# Mutating a minibinder against a bacterial isochorismatase hydrolase

Target, a bacterial isochorismatase hydrolase: MGKFFLDKTNAALVIIDIQDRLAAAMKVKNEVIKNCLHLIELSKMLNIPIVVTEQYPKGLGRTLVEIKEQLPVYQPIEKLTFSCCEEPNFLNEIKKLDKMSIILTGMETHICVLQTCIGLLREGFNVHIVRDAVCSRAKENWKTGIEFMRDAGAAITCTETVLFQLLKVAGTEEFKAISKKIK

Starting binder: GDDDDDDDEDEETTAEIERIAVEASGSGRIAAQALWFFLIMEVADGVDRLSVDEFRAFLDEFLDDYRARR

The two are predicted to dock like this:
Amino acid sequence: MGKFFLDKTNAALVIIDIQDRLAAAMKVKNEVIKNCLHLIELSKMLNIPIVVTEQYPKGLGRTLVEIKEQLPVYQPIEKLTFSCCEEPNFLNEIKKLDKMSIILTGMETHICVLQTCIGLLREGFNVHIVRDAVCSRAKENWKTGIEFMRDAGAAITCTETVLFQLLKVAGTEEFKAISKKIK
Amino acid sequence: GDDDDDDDEDEETTAEIERIAVEASGSGRIAAQALWFFLIMEVADGVDRLSVDEFRAFLDEFLDDYRARR
Repeated sequence: MGKFFLDKTNAALVIIDIQDRLAAAMKVKNEVIKNCLHLIELSKMLNIPIVVTEQYPKGLGRTLVEIKEQLPVYQPIEKLTFSCCEEPNFLNEIKKLDKMSIILTGMETHICVLQTCIGLLREGFNVHIVRDAVCSRAKENWKTGIEFMRDAGAAITCTETVLFQLLKVAGTEEFKAISKKIK
Repeated sequence: GDDDDDDDEDEETTAEIERIAVEASGSGRIAAQALWFFLIMEVADGVDRLSVDEFRAFLDEFLDDYRARR
């Protein structure tokens, strides 16, 4: 199976650090939130596991309420590191899921997302970076992060591409529900 | 007026904050984390620059939390 193909049986969604104070520093947070909500909804419909991280929530706050309310269960993995892969609880959780393809979202693109992407690639995972579900305080840093991750071997994708790769066929109830929300 | 004509003072404050972070933490990695958190707090709070005293207070609490996690 190619590293660029997503399958509902072999994928996990990771939401990195979409927290009150960090999101408040982002100029494009509303678009990222909207796209993450679409990905969460499809993941619940298809039984795709969702892992959420929070960096230093004492200082940066908790996962945004809009996202937290849509999670099937709210059990964020807390970390002090930029890379999620340097937090043992994160690597243990990801490995227990037994999924080869990791869909990455969150913030900041060029720091926590980038360093986590590199760590996951080194662990042998296929990584899909949803370019319109990641953000940075500055657009040039977002652009640099995207280019770096592409050069490192991650698939650079977008929310709509992920949704339709996972859905595969038109006409299902899942397809109809998602299509109404993204048009 | 938001042309910031006190850039030299901001650079000196930033340099002092960076020196304090490295010195107190004893680790470049931990210093980078503290500096990033403080930067995010400045942006989220809508301020141009928090003071060196505010950074010291934050840093003390952060390092206590960091050490307690171990």

Every structure here, and every gain, loss or tie, is a computed estimate rather than a measurement.

## Round 1

Do p.Trp36Gln, p.Asp45Gln and p.Tyr66Trp together help or hurt the starting binder?

Prediction: They hurt, and the model finds no reliable binding position. Originally, binder Trp36 in helix 2 lies against target Leu22, Leu60, Phe82 and Ile111 and hydrogen-bonds to Glu108. Binder Asp45 pairs with target Arg21, and binder Tyr66 touches target Leu80. Losing the large Trp36 ring is a plausible cause, though not isolated here.

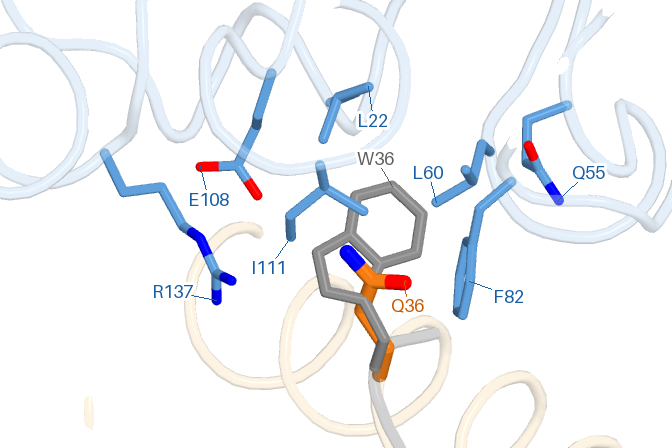
p.Trp36Gln near target Leu22, Leu60, Phe82 and Glu108, with the old side chain gray, the new one orange and target residues blue. In every panel, a dashed line is a polar contact in that particular model; only those that persist from model to model count as bonds in the text.

## Round 2

With p.Ala44Lys, p.Asp45Ala and p.Arg69Trp, would you expect a stronger or weaker binder?

Prediction: Neither; it is comparable to before. Binder positions 45 and 69 give up salt bridges to target Arg21 and Glu87, and Lys44 only grazes the target. The new Trp69 lies along target Glu78, Lys79 and Leu80. Either those bridges matter little or the added packing compensates.

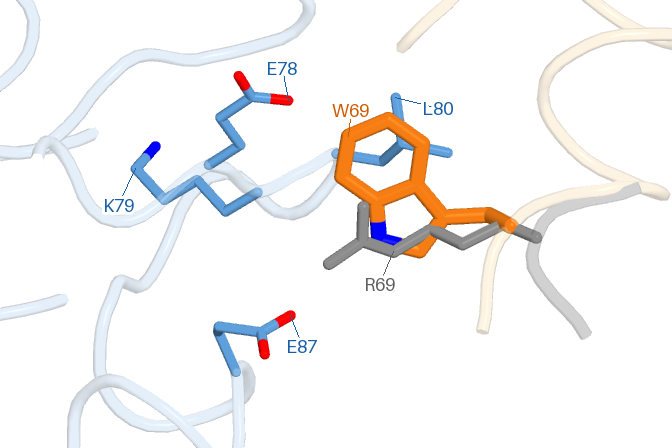
p.Arg69Trp beside target Glu78, Lys79, Leu80 and Glu87.

## Round 3

Which bin suits p.Val43Glu: stronger binder, weaker binder or no change?

Prediction: Stronger binder, and the mutation is carried forward. Like the valine, Glu43 rests on target Ala25. Binder Ile40 and Ala44 now reach Ala25 too, while Ile40 leaves target Leu60. Helix 2 may sit slightly differently, but the contacts do not clearly explain the gain.

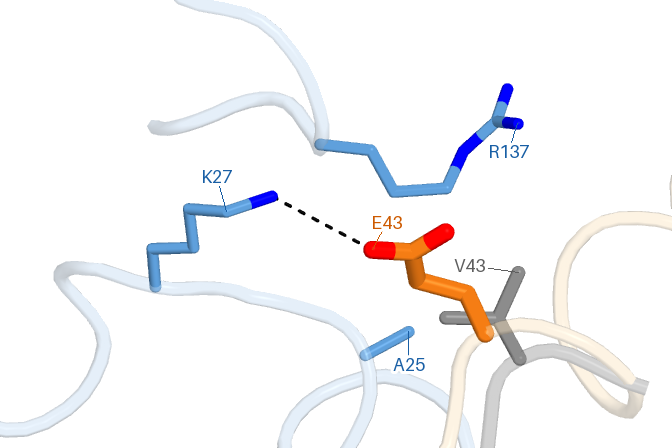
p.Val43Glu with target Ala25, Lys27 and Arg137.

## Round 4

Do p.Ala32Gln and p.Ile40Leu affect binding?

Prediction: They seem to: binding weakens. Gln32 loses the alanine's faint touch on target Phe82, and Leu40 trades target Ala25 for Leu60. Binder Glu43 gains a salt bridge to target Arg137, but binder Trp36 loses target Gln55, Leu60 and its hydrogen bond to Glu108. Disturbing the tryptophan may be the cost, and either mutation could be responsible.

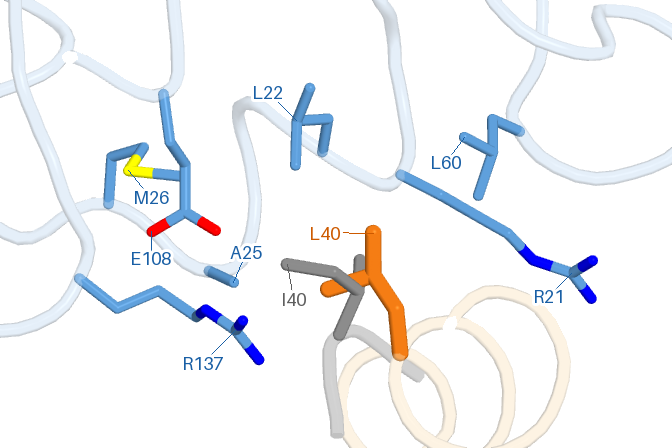
p.Ile40Leu among target Leu22, Ala25, Leu60 and Arg137.

## Round 5

Where does a variant with p.Ala44Phe and p.Asp65Val land relative to the incumbent?

Prediction: Below it, with no dependable model of the complex. In the incumbent, Ala44 sits against target Ala24 and Ala25, where a rigid ring may not fit. Asp65, in binder helix 3, hydrogen-bonds to target Tyr56 and pairs with Lys58, and valine can do neither.

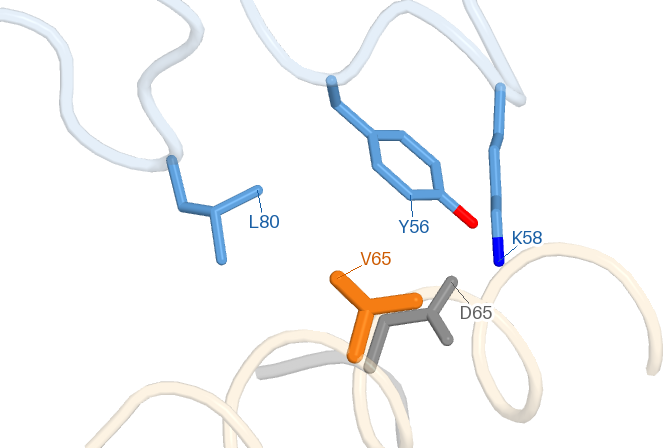
p.Asp65Val near target Tyr56, Lys58 and Leu80.

## Round 6

Does combining p.Asp5Glu, p.Glu18Arg and p.Ile40Val help or hurt?

Prediction: It hurts. Binder positions 5 and 18, in helix 1, make no lasting target contact before or after. The shorter Val40 keeps target Leu22 and picks up Leu60, but loses Ala25 and Arg137. These shifts do not settle which mutation is at fault.

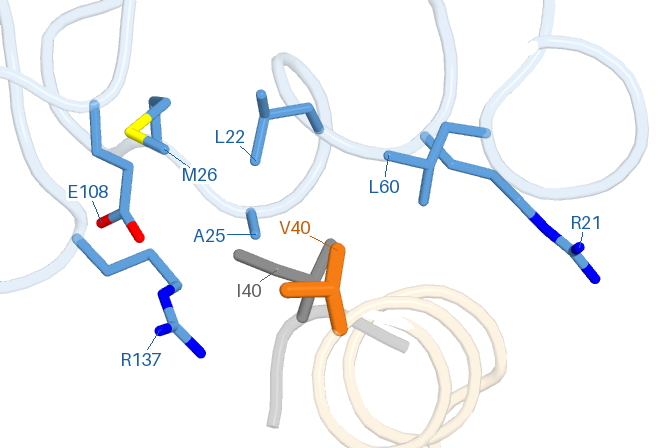
p.Ile40Val with target Leu22, Ala25, Leu60 and Arg137.

## Round 7

Would you call the result of p.Phe37Ile and p.Arg69Ala a stronger or weaker binder?

Prediction: Stronger, and both mutations join the incumbent. Ile37 keeps the phenylalanine's contacts with target Tyr56 and Leu60, while Ala69 drops the salt bridge to target Glu87. Binder Gln33 now meets target Thr81, binder Ile40 regains target Leu60, and binder Glu43 pairs with target Arg137, although some packing around target Ala25 goes. Smaller side chains may let the helices settle better.

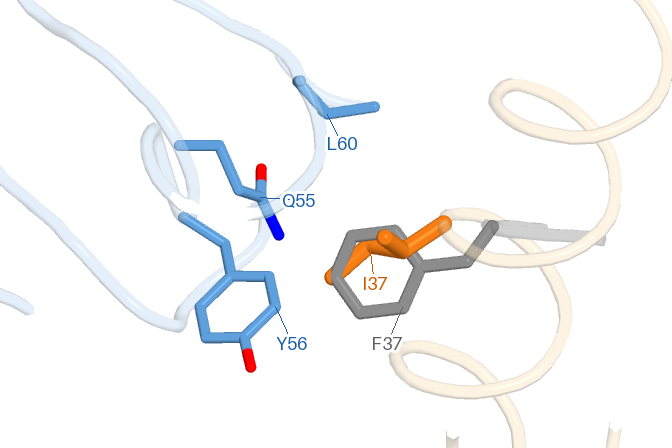
p.Phe37Ile beside target Gln55, Tyr56 and Leu60.

## Round 8

Sort the pair p.Asp45Val and p.Phe58Gly: stronger binder, weaker binder or no change?

Prediction: A much weaker binder. Val45 cannot form the salt bridge with target Arg21, and Gly58 has no side chain to cover target Tyr56. Since losing that bridge was tolerated in round 2, suspicion leans toward the glycine, which could also destabilize helix 3.

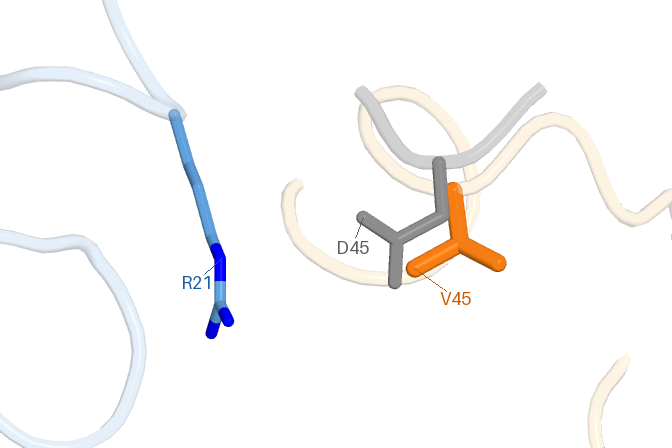
p.Asp45Val beside target Arg21.

## Round 9

Do p.Gln33Asn and p.Ile37Lys change how well the binder holds the target?

Prediction: They seem to: binding weakens sharply. The shorter Asn33 keeps a hydrogen bond to the backbone of target Leu80 but no longer reaches Thr81. Lys37 hydrogen-bonds to target Gln55 and loses Leu60. Putting a charge beside that nonpolar surface probably costs more than the new bond returns, though both mutations may contribute.

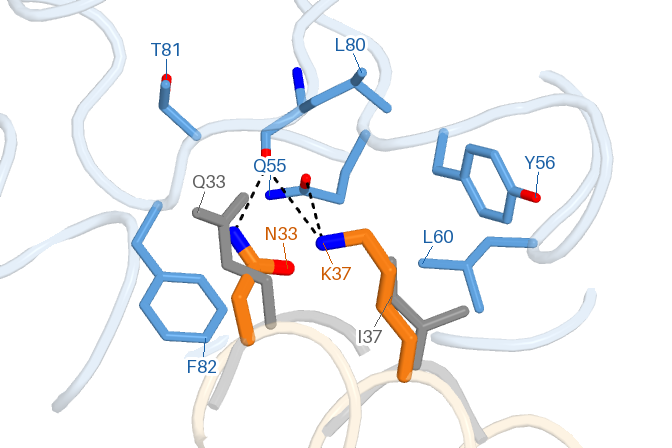
p.Gln33Asn and p.Ile37Lys with target Gln55, Tyr56, Leu60, Leu80, Thr81 and Phe82.

## Round 10

Where does p.Ile40Val alone land against the incumbent?

Prediction: On par. Val40 loses target Arg137 but retains Leu22 and Leu60, suggesting that the nonpolar contacts suffice. The decline in round 6 may therefore reflect the helix 1 mutations or the different incumbent.

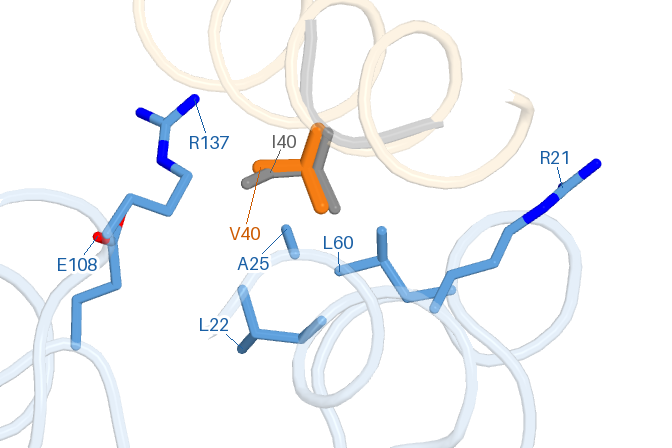
p.Ile40Val near target Leu22, Leu60 and Arg137.

## Round 11

Do p.Trp36Tyr and p.Ile37Leu help or hurt?

Prediction: Neither. Tyr36 gives up target Leu22, Gln55 and Leu60, but keeps Phe82, Ile111 and the hydrogen bond to Glu108. Leu37 holds target Tyr56 and Leu60 and adds Gln55. An aromatic ring with a hydrogen-bond donor seems adequate at binder position 36, at least beside this leucine.

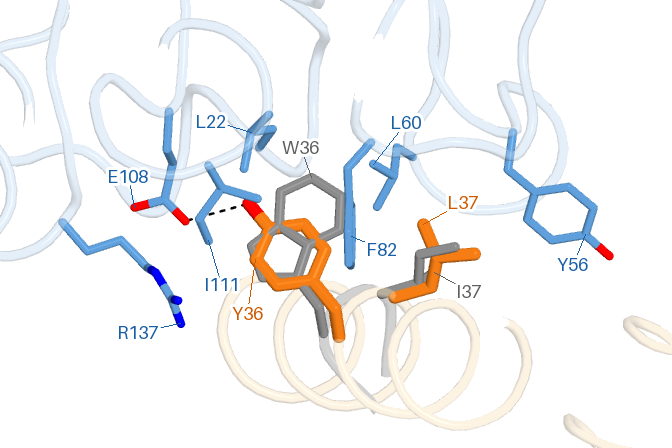
p.Trp36Tyr and p.Ile37Leu among target Tyr56, Leu60, Phe82, Glu108 and Ile111.

## Round 12

If p.Leu39Lys, p.Asp45Val and p.Phe62Lys are made, is the binder stronger or weaker?

Prediction: Far weaker, and the model cannot place it with confidence. In the incumbent, Leu39 has no regular target contact, Asp45 pairs with target Arg21, and Phe62 leans on target Tyr56. Replacing hydrophobic residues with lysines could spoil both the Tyr56 patch and the binder's own packing.

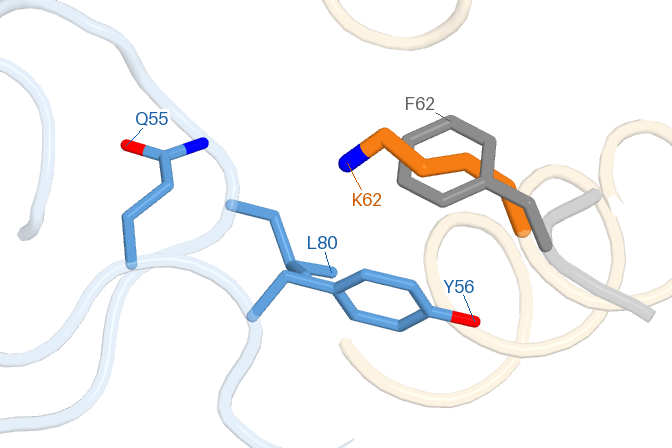
p.Phe62Lys near target Gln55, Tyr56 and Leu80.

## Round 13

Does p.Glu43Ala belong under stronger binder, weaker binder or no change?

Prediction: No change. Alanine loses the salt bridge to target Arg137 and only brushes Ala25. The bridge thus looks dispensable, and the gain in round 3 may owe more to removing valine than to adding charge.

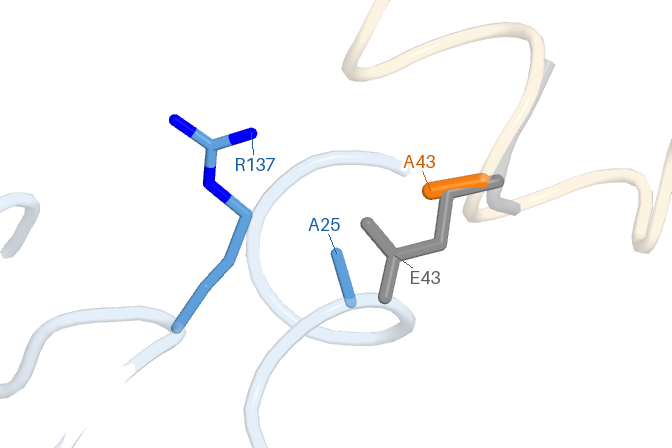
p.Glu43Ala with target Ala25 and Arg137.

## Round 14

Do p.Leu39Asn, p.Ile40Phe and p.Ala69Ser affect binding?

Prediction: They don't appear to. Phe40 leaves target Leu60 and spreads onto Ala25, Met26 and Glu108, while binder Glu43 loses its salt bridge. Asn39 and Ser69 only skim target Arg137 and Leu80, respectively. There seems to be room for a ring at position 40, but the wider contact brings no net gain.

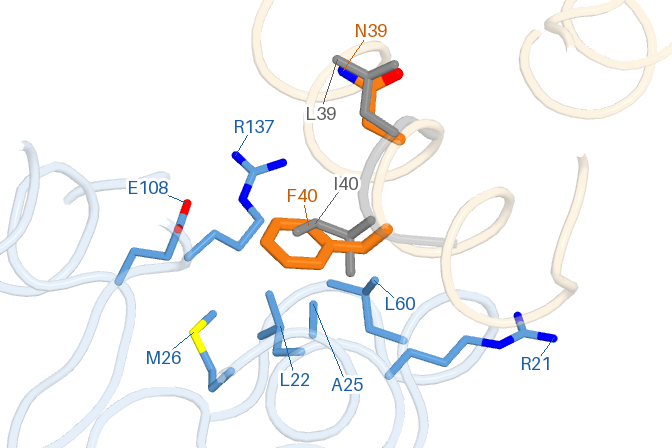
p.Ile40Phe and p.Leu39Asn near target Leu22, Ala25, Met26, Glu108 and Arg137.

## Round 15

Where do p.Asp45Gln and p.Phe62Trp leave the design relative to the incumbent?

Prediction: Below it. Gln45 loses the pairing with target Arg21, while Trp62 keeps target Tyr56 and extends to Leu80. Binder Met41, Glu43 and Asp65 lose packing on target Arg21, Ala25 and Lys58, respectively. The larger ring may shift the binder, but its effect is not separated from that of Gln45.

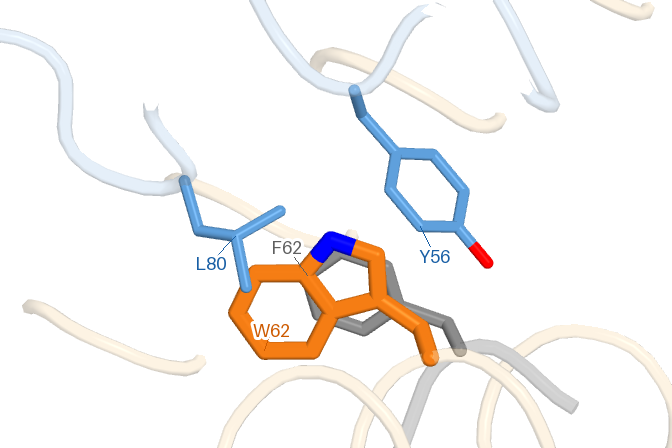
p.Phe62Trp beside target Tyr56 and Leu80.

## Round 16

Do p.Ile17Met, p.Gln33Ile and p.Val52Ile help or hurt?

Prediction: They help, and all three are kept. Ile33 exchanges glutamine's hydrogen bonds to the target backbone for packing along Leu80, Thr81 and Phe82, a largely nonpolar surface that should suit it. It is the only mutated residue in steady contact with the target, but Met17 and Ile52 could contribute through the binder's fold.

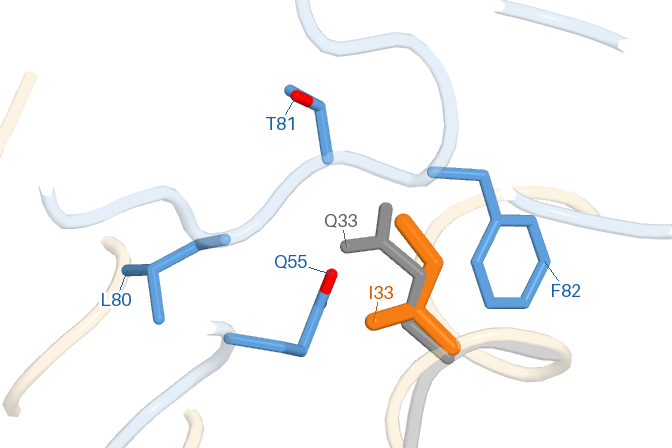
p.Gln33Ile against target Leu80, Thr81 and Phe82.

## Round 17

Would p.Trp36Ile give a stronger or weaker binder?

Prediction: Weaker. Ile36 touches only target Phe82, losing Leu22, Gln55, Leu60, Ile111 and the hydrogen bond to Glu108. Set beside the tolerated tyrosine, this suggests that hydrophobicity alone is not enough: the site rewards reach, and probably a donor.

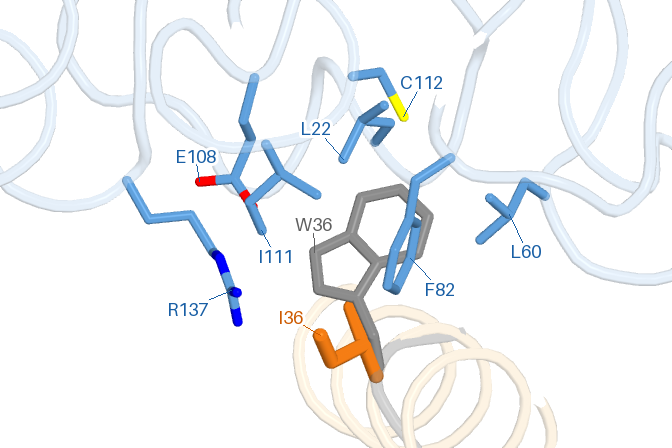
p.Trp36Ile among target Leu22, Leu60, Phe82, Glu108 and Ile111.

## Round 18

Which bin takes p.Asp5Glu, p.Arg19Glu and p.Met41Ile: stronger binder, weaker binder or no change?

Prediction: No change. Binder positions 5 and 19 stay clear of the target, and Ile41 rests on target Arg21 and Gly59 as methionine does. Either nonpolar side chain seems to serve.

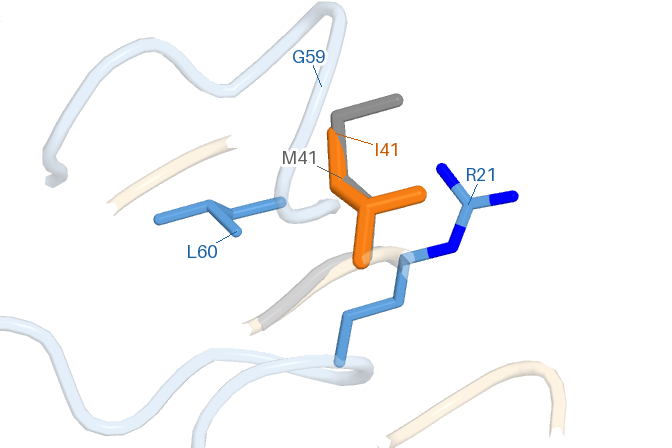
p.Met41Ile near target Arg21, Gly59 and Leu60.

## What this target wants

The best design, from round 16, carries p.Ile17Met, p.Gln33Ile, p.Phe37Ile, p.Val43Glu, p.Val52Ile and p.Arg69Ala. It is predicted to bind far better than the start, with a confidently modelled interface.

Final binder: GDDDDDDDEDEETTAEMERIAVEASGSGRIAAIALWIFLIMEEADGVDRLSIDEFRAFLDEFLDDYRAAR

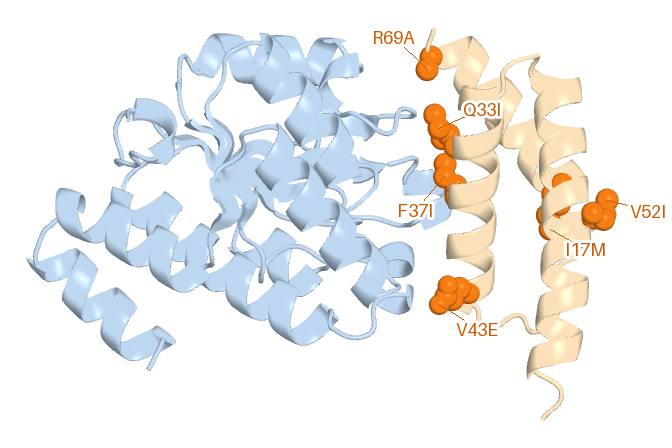
The final complex, with the target pale blue, the binder pale orange and the side chains that differ from the start as orange spheres.

The predictions favor a mostly hydrophobic face on binder helix 2. Position 36 wants an aromatic donor, tryptophan or perhaps tyrosine, that reaches target Phe82, Ile111 and Glu108. Isoleucine suits position 33 along target Leu80 to Phe82, and isoleucine or leucine suits position 37 against target Tyr56 and Leu60. Position 40, over target Leu22, accepts several nonpolar sizes.

On helix 3, the predictions favor keeping Phe58 and Phe62 against target Tyr56, and Asp65 between target Tyr56 and Lys58, although these were only changed alongside other residues. The salt bridges from binder positions 43, 45 and 69 look less important, since each can be lost in some variant without a predicted penalty.

The clearest thing to avoid is a smaller, nonaromatic residue at position 36. On the evidence of combined mutations, the predictions also disfavor lysine at 37 or 62, glycine at 58, phenylalanine at 44, and valine at 45 or 65.